# Side-chain chemistry of a minibinder against a Bradyrhizobium DUF3658 protein

The site on this DUF3658 domain-containing protein from Bradyrhizobium posed a mixed chemical problem. Aromatic rings, small helical residues and a proline-rich loop offered nonpolar surface, but lay among acidic and basic side chains that a binder also had to accommodate. No experiment underlies the structures or binding outcomes described here; all are computed predictions.

Target sequence: MNREQAEEIHEHLLDVVESLERAEGAISTLGEEARRMFASGLGAAGDAVYYELLFVLYKKFPDLRPPDKEPPHILSTLRWEEVSLPSSISEADIDRIIFSVLHSQWRKTAAIIGWALDRCGELGLVVSDEVLAARLGALAEADCIESQGDLRMWRHSEVRKKPSN

Starting 83-residue minibinder: MVLKEFHVSVAVDGKRVYREIIRRIDEDDAIQEAVDLALAFLEAAKAKYGRVDSVRVTLRDEDGEIVAIVEYDKDEGIKVTER

Co-folded model of the target and the binder:
């Protein structure tokens, strides 16, 4: 496959991507149940076009690949002193969840919050990511966990359990 | 030290908004990045629209096999599914 052939194929594949995006736009206007019916199939179709077809071209002609976008930043300013917990959830419950997902190795703050949210879902607890972030900040200030970086910046800070010895 | 290649895709409310090729030491490290990205796009969508129905991050290895899926659903919350 020469460069000219690859460029023509690339244009057709981008047209497929654009058509999928238009379909996603139309589906996004539907009711919640209908949107859920399409969600898995849309994901699979998009992944196939990108990883099974476009990637073939980009391996041979890397300069056809558009630059990666930067992922969004997260900045959370909620402080633990500002949190009001419902009577069904205690500070101890939140701490138990956080410590159940902390690791001895450094992990990104965002990752720990995500795993904590997954654990909350398993336990039927309704806790927001911002509340979990605020509690992590309070635990770090109390020297109950180790932290590095600005914990308000979830993708640019890390936390871990204190060493046990 | 040999890094492994992984592929990440992100969909918000069913619309694909991001993809990246990442290189990480192992699957556990790549999964942490996938969780990290799920929260980043969730918070960005909440800030832009005030609400979000779903976020899905799909992590694949270099062979195209799914390693993990990180899903947010407004009714179910966040769920991490590993292979």
């Amino acid at each position: 496959m020469n460069r000219e052939q690859a460029e023509e194929i690339h244009e057709h594949l981008l047209d497929v991507v654009e058509s999928l995006e238009r379909a996603e736009g139309a589906i996004s206007t539907l009711g919640e149940e209908a949107r859920r019916m399409f969600a898995s199939g849309l994901g699979a179709a998009g992944d196939a076009v990108y990883y099974e077809l476009l990637f073939v071209l980009y391996k041979k002609f890397p300069d056809l690949r558009p630059p990666d976008k930067e992922p969004p930043h997260i900045l959370s300013t909620l402080r633990w002193e500002e949190v009001s917990l419902p009577s069904s959830i205690s500070e101890a419950d939140i701490d138990r969840i956080i410590f159940s997902v902390l690791h001895s190795q450094w992990r990104k703050t965002a990752a720990i919050i995500g795993w904590a949210l997954d654990r909350c879902g398993e336990l039927g607890l309704v806790v927001s990511d911002e509340v979990l972030a605020a509690r992590l900040g309070a635990l770090a200030e109390a020297d109950c966990i180790e932290s590095q970086g600005d914990l308000r910046m979830w993708r640019h800070s890390e936390v871990r359990k204190k060493p046990s010895n | 030290m040999v890094l492994k290649e992984f592929h990440v895709s992100v969909a918000v409310d069913g619309k694909r908004v991001y993809r990246e090729i990442i290189r990480r030491i192992d699957e556990d490290d790549a999964i942490q990045e996938a969780v990290d990205l799920a929260l980043a796009f969730l918070e960005a969508a909440k800030a832009k629209y005030g609400r979000v129905d779903s976020v899905r991050v799909t992590l694949r290895d270099e062979d195209g096999e799914i390693v993990a899926i990180v899903e947010y659903d407004k009714d179910e919350g966040i769920k991490v599914t590993e292979r």

All changes were made in the binder. Each candidate was derived from, and compared with, the parent sequence, meaning the best design at that point.

## Glutamine in place of Ala40

Glutamine at position 40, in the binder's helix, was predicted to strengthen binding greatly. Alanine had packed against target Pro72 and Ile74. Glutamine kept both contacts and added a hydrogen bond to the backbone of Ile74, suggesting that its amide could reach a loop backbone group that a methyl could not satisfy. The change entered the parent sequence.

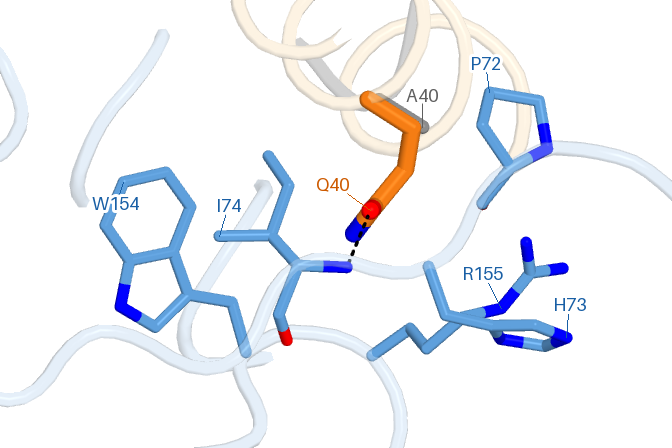
Glutamine (orange) in place of Ala40 (gray), with target residues in blue, including Pro72, His73 and Ile74. These views use one predicted model apiece and draw its polar contacts as dashes; a bond that most other predictions lack is treated as absent in the text.

## Valine in place of Ala44 and glycine in place of Lys74

These helix and loop changes gave a large predicted loss, with no reliable binding pose. Binder Ala44 had rested on target Pro72, while binder Lys74 had formed a salt bridge with target Glu32. Crowding by the branched valine or removal of the charge could have been responsible.

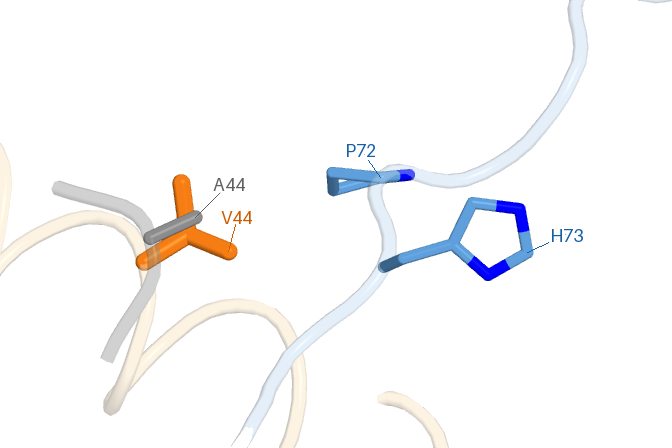
Valine in place of Ala44, with target Pro72 and His73.

## Leucine in place of Val8 and asparagine in place of Val80

The two strand changes were computed to be highly unfavorable, leaving the binder's placement uncertain. In the parent sequence, Val8 and Val80 had made backbone hydrogen bonds to target Tyr51 and Asp118, respectively, and Val80 had packed on target Trp115. Valine suits β-strands, so either replacement may have disturbed the sheet presenting those groups.

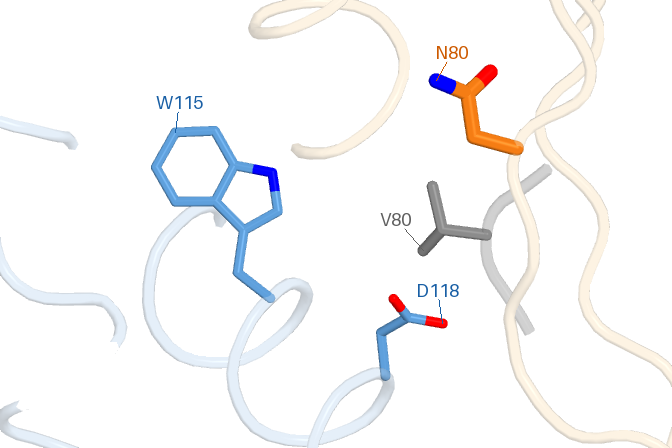
Asparagine in place of Val80, with target Trp115 and Asp118.

## Alanine in place of Glu76 and of Val80

A large predicted loss followed these two truncations in the fifth strand. Binder position 76 made no persistent target contact in either form. Ala80 gave up valine's packing on target Trp115 and its backbone hydrogen bond to target Asp118, which it merely grazed. This pointed toward position 80, although an indirect effect of Ala76 remained possible.

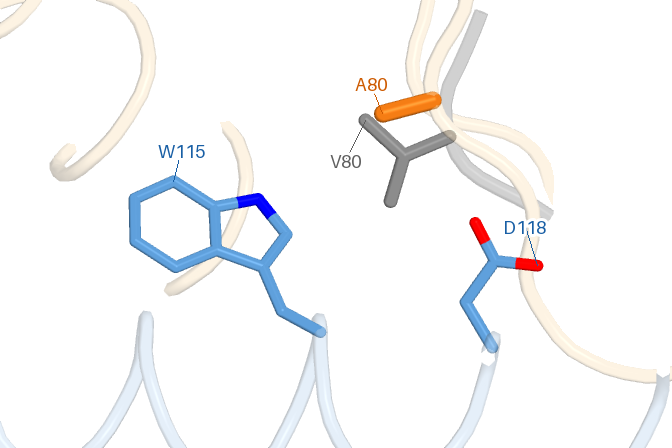
Alanine in place of Val80, with target Trp115 and Asp118.

## Glutamate in place of Asp73

Lengthening this acid in the fourth strand left predicted binding essentially unchanged. The salt bridge to target Arg36 disappeared, while the like charge of target Glu32 remained nearby. The bridge apparently contributed little, and the parent sequence kept aspartate.

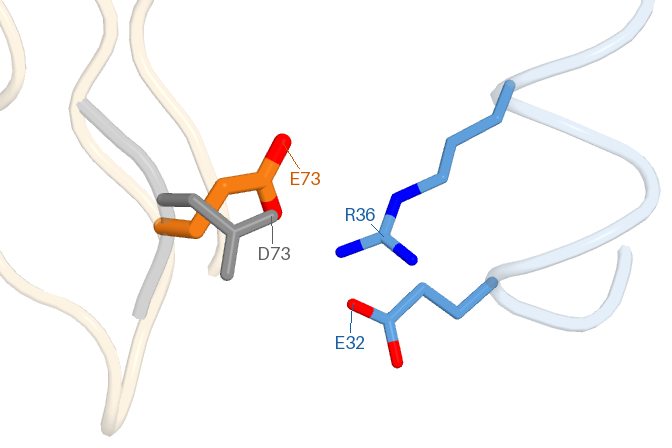
Glutamate in place of Asp73, with target Glu32 and Arg36.

## Histidine in place of Gly14 and phenylalanine in place of Gln40

This pair was predicted to weaken binding severely, and no dependable pose emerged. Gly14, in a binder loop, had only brushed target Glu24 and Leu42. Phenylalanine's side chain could not reproduce glutamine's hydrogen bond to target Ile74, a plausible cost that could not be separated from the effect of histidine.

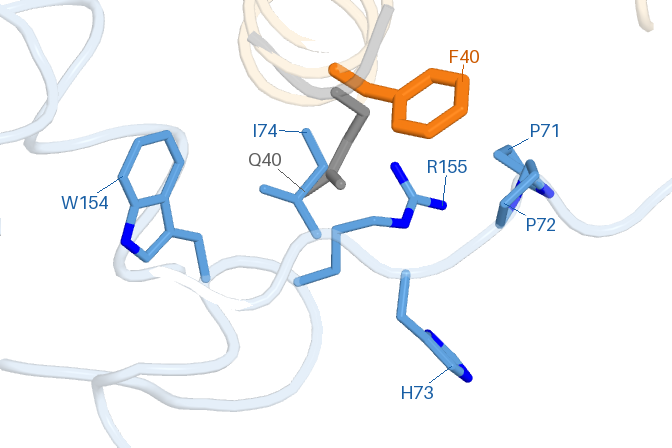
Phenylalanine in place of Gln40, with target residues including Pro72, His73 and Ile74.

## Isoleucine in place of Gly14 and tryptophan in place of Val35

Enlarging these loop and helix residues produced a predicted gain. Where glycine had made scant contact, isoleucine packed against target Ile27, Ser28, Ala39 and Leu42. Tryptophan retained valine's contacts with target Ala111 and Gly114 and extended to Trp115 and Asp118, while binder Val80 lost its packing on Trp115. Both changes probably buried more nonpolar surface, with the small target residues leaving room for an indole. They were carried forward together, their separate contributions unknown.

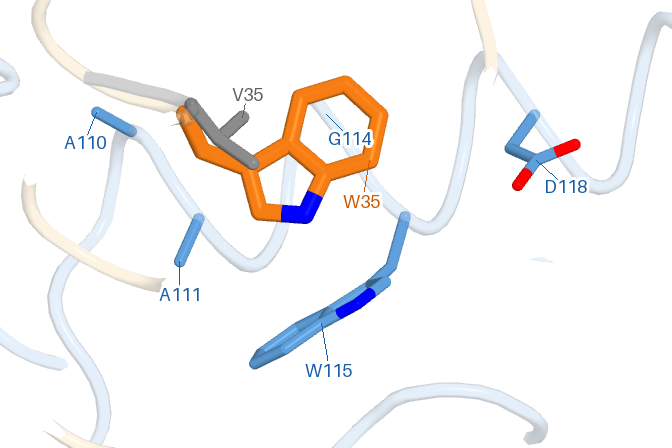
Tryptophan in place of Val35, with target Ala110, Ala111, Gly114, Trp115 and Asp118.

## Tyrosine in place of Asp36 and glutamine in place of Glu62

Replacing these two acids was computed to be strongly unfavorable, and the complex could not be modelled with confidence. Binder Asp36 had packed against target Lys108, Ala110 and Arg155, forming a salt bridge with the arginine, whereas loop residue Glu62 had no stable target contact. A bulky, neutral ring at this basic patch was the likelier cause, though it was not tested alone.

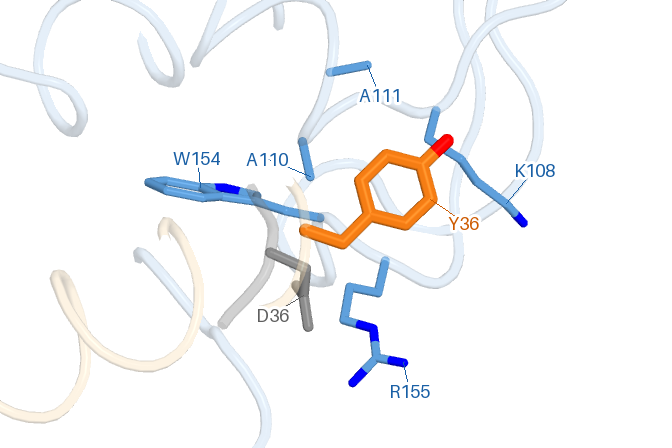
Tyrosine in place of Asp36, with target residues including Lys108, Ala110 and Arg155.

## Lysine in place of Arg24 and glutamine in place of Phe41

The candidate carrying both changes showed a large predicted loss and no convincing pose. Binder Arg24, on the second strand, had lain near target Lys108, and lysine preserved that like charge. Phe41, on the binder's helix, had covered target Pro71 and Pro72. Aromatic faces pack well on proline rings, so a polar amide may have been a poor substitute.

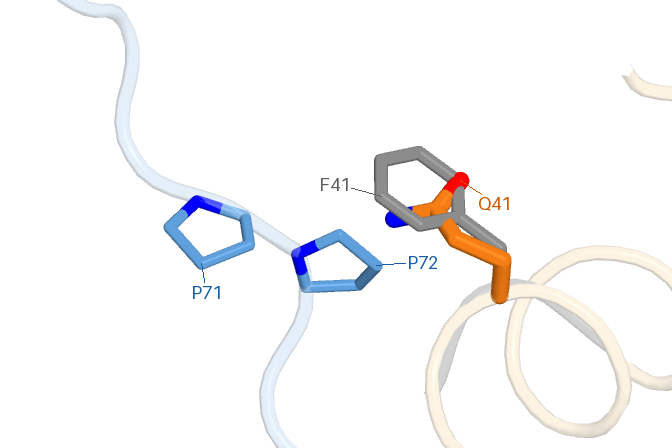
Glutamine in place of Phe41, laid onto the parent sequence's pose, with target Pro71 and Pro72.

## Phenylalanine in place of His7 and histidine in place of Arg19

These changes on the first and second strands were predicted to strengthen binding. Phenylalanine kept histidine's packing on target Tyr51 and Phe55 and added Asp47 and Tyr50. His19 touched target Phe55 as well as Tyr50, arginine's former partner. Nearby, binder Glu5 gained a hydrogen bond to target Tyr51 and a salt bridge to Lys59, and binder Ser9 hydrogen-bonded to target Asp47. The pair seemed to fit the aromatic patch more closely, and both joined the parent sequence.

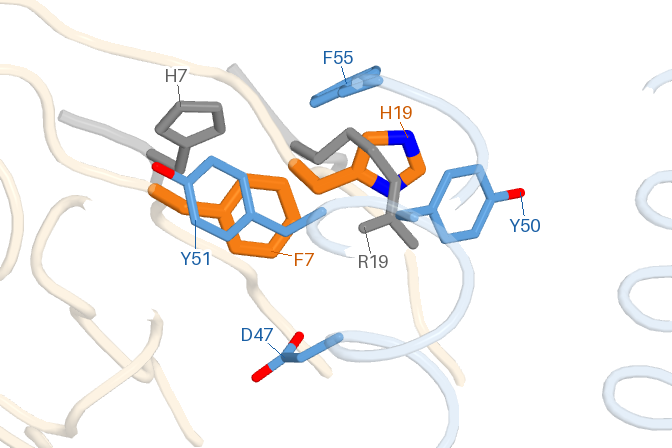
Phenylalanine in place of His7 and histidine in place of Arg19, with target Asp47, Tyr50, Tyr51 and Phe55.

## Lysine in place of Arg16 and tryptophan in place of Gln40

Together, these strand and helix changes were computed to be very unfavorable. Lysine kept arginine's salt bridge to target Asp47 and hydrogen bond to Gly43, and gained a backbone bond to Glu24, but lost the packing on Gly46, Asp47 and Tyr50. Tryptophan hydrogen-bonded to the backbone of target Pro72 instead of Ile74 and lost contact with His73. Either the flat guanidinium or the slender amide may have supplied a fit that its replacement lacked.

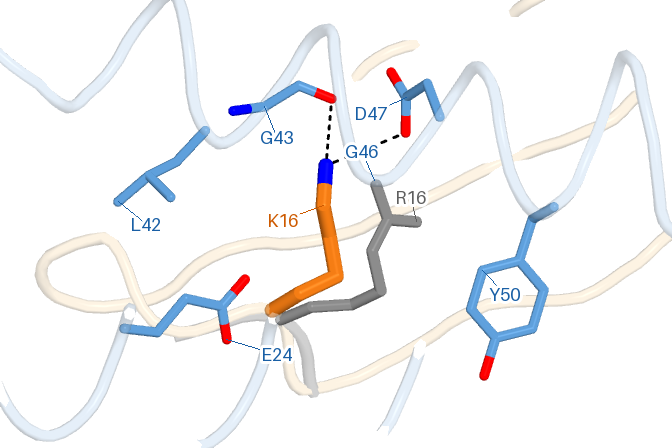
Lysine in place of Arg16, with target residues including Gly43, Gly46, Asp47 and Tyr50.

## Tyrosine in place of Glu33

Tyrosine at this helix position was predicted to weaken binding sharply. Glutamate's salt bridges to target Lys108 and Arg155 gave way to a hydrogen bond with Arg155. Because the change was made alone, it offered the clearest indication that this basic patch favored a carboxylate over a neutral hydroxyl.

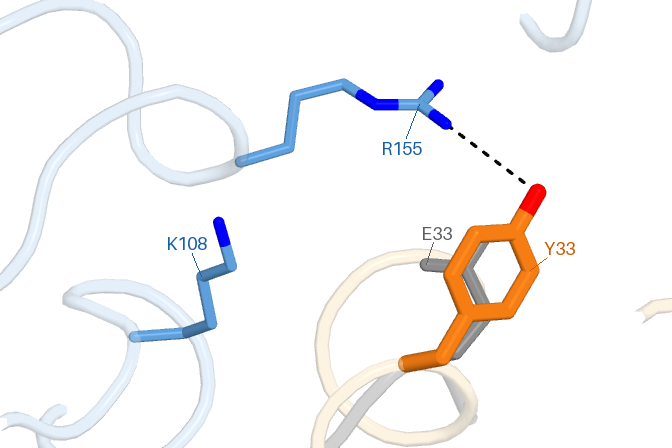
Tyrosine in place of Glu33, with target Lys108 and Arg155.

## Leucine in place of Phe41 and aspartate in place of Lys79

These changes brought a large predicted loss, without a trustworthy pose. Leucine was nonpolar but lacked the flat ring that had covered target Pro71 and Pro72. Binder Lys79, on the fifth strand, had only skimmed target Asp118, yet reversing its charge could have introduced repulsion. Neither explanation could be excluded.

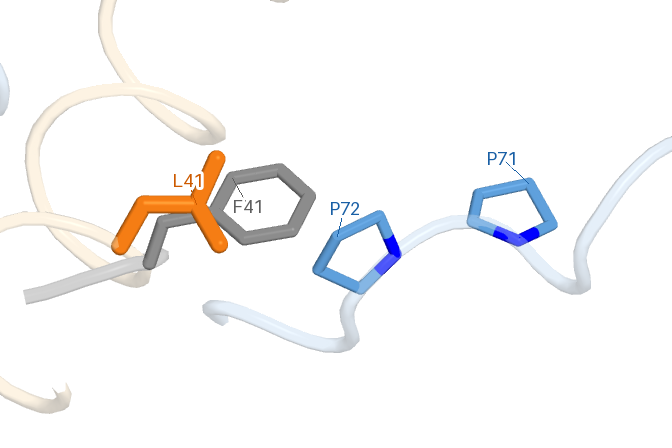
Leucine in place of Phe41, with target Pro71 and Pro72.

## Glutamate in place of Gln32

An acid at this position in the binder's helix was computed to be roughly neutral. It formed a salt bridge with target Arg107 and still packed on Ala111, but lost glutamine's packing on Arg107 and Lys108 and its hydrogen bond to the Lys108 backbone. The exchanges apparently balanced, and glutamine was retained.

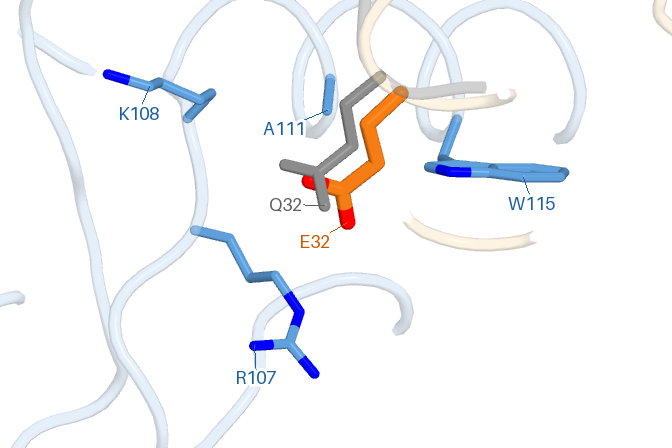
Glutamate in place of Gln32, with target Arg107, Lys108, Ala111 and Trp115.

## Valine in place of Ile14 and glutamate in place of Asp73

Neither a gain nor a loss was predicted for this pair, and it was not adopted. Valine preserved isoleucine's contacts with target Ser28, Arg35, Ala39 and Leu42 and also touched Ile27, suggesting that either branched side chain sufficed. Binder Glu73 again lacked the salt bridge to target Arg36, and the neighboring bridges from binder Lys74 and Asp75 also disappeared without evident cost.

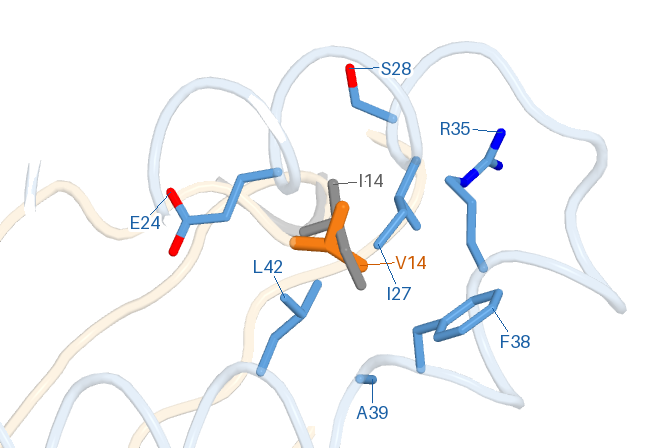
Valine in place of Ile14, with target residues including Ile27, Ser28, Arg35, Ala39 and Leu42.

## Leucine in place of Phe7

Leucine on the first strand made little difference to predicted binding, so phenylalanine stayed. Of the ring's contacts with target Asp47, Tyr50, Tyr51 and Phe55, only Tyr51 remained, and binder Glu5 lost its bonds to target Tyr51 and Lys59. The contacts did not explain this tolerance, which cautioned against crediting the earlier predicted gain to phenylalanine alone.

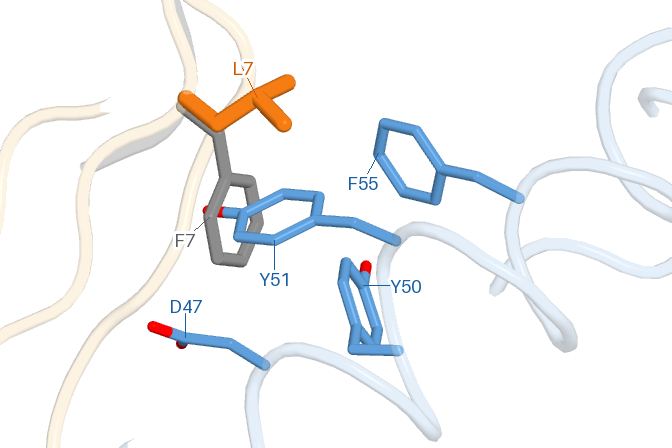
Leucine in place of Phe7, with target Asp47, Tyr50, Tyr51 and Phe55.

## The final design and the target's preferences

The best design carried Phe7, Ile14, His19, Trp35 and Gln40. Its interface was modelled with confidence, and it was predicted to bind far more strongly than the starting design.

Final sequence: MVLKEFFVSVAVDIKRVYHEIIRRIDEDDAIQEAWDLALQFLEAAKAKYGRVDSVRVTLRDEDGEIVAIVEYDKDEGIKVTER

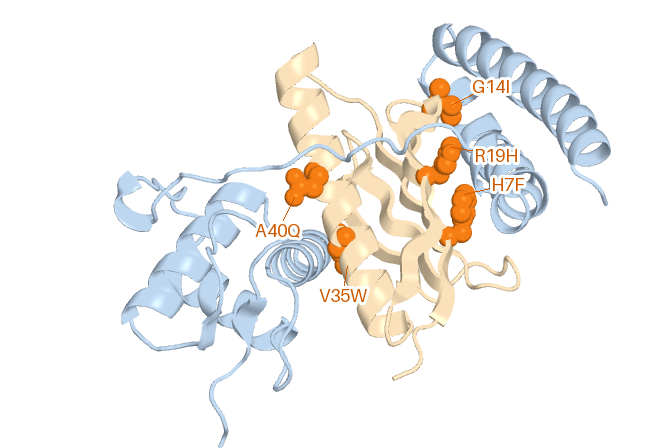
The whole final complex, with the target pale blue, the binder pale orange and side chains that differ from the start as orange spheres.

The predictions most directly favored two polar residues on the binder's helix: glutamine at 40, reaching the backbone of target Ile74, and an acid at 33, facing target Lys108 and Arg155. Paired changes gave less certain support to a branched nonpolar residue at binder position 14 against target Leu42, tryptophan at 35 over target Gly114, and phenylalanine or leucine at 7 with histidine at 19 against the target's aromatic patch. They also favored keeping binder Asp36 at the basic patch, Phe41 and Ala44 on the prolines, Arg16 beside target Asp47, and Val80 in its strand.

Binder positions 32 and 73 tolerated glutamate without predicted benefit. The changes to avoid, on these predictions, were tyrosine in place of the acids at 33 and 36, aromatic rings at 40, and loss of the ring at 41, although only the change at 33 was examined in isolation.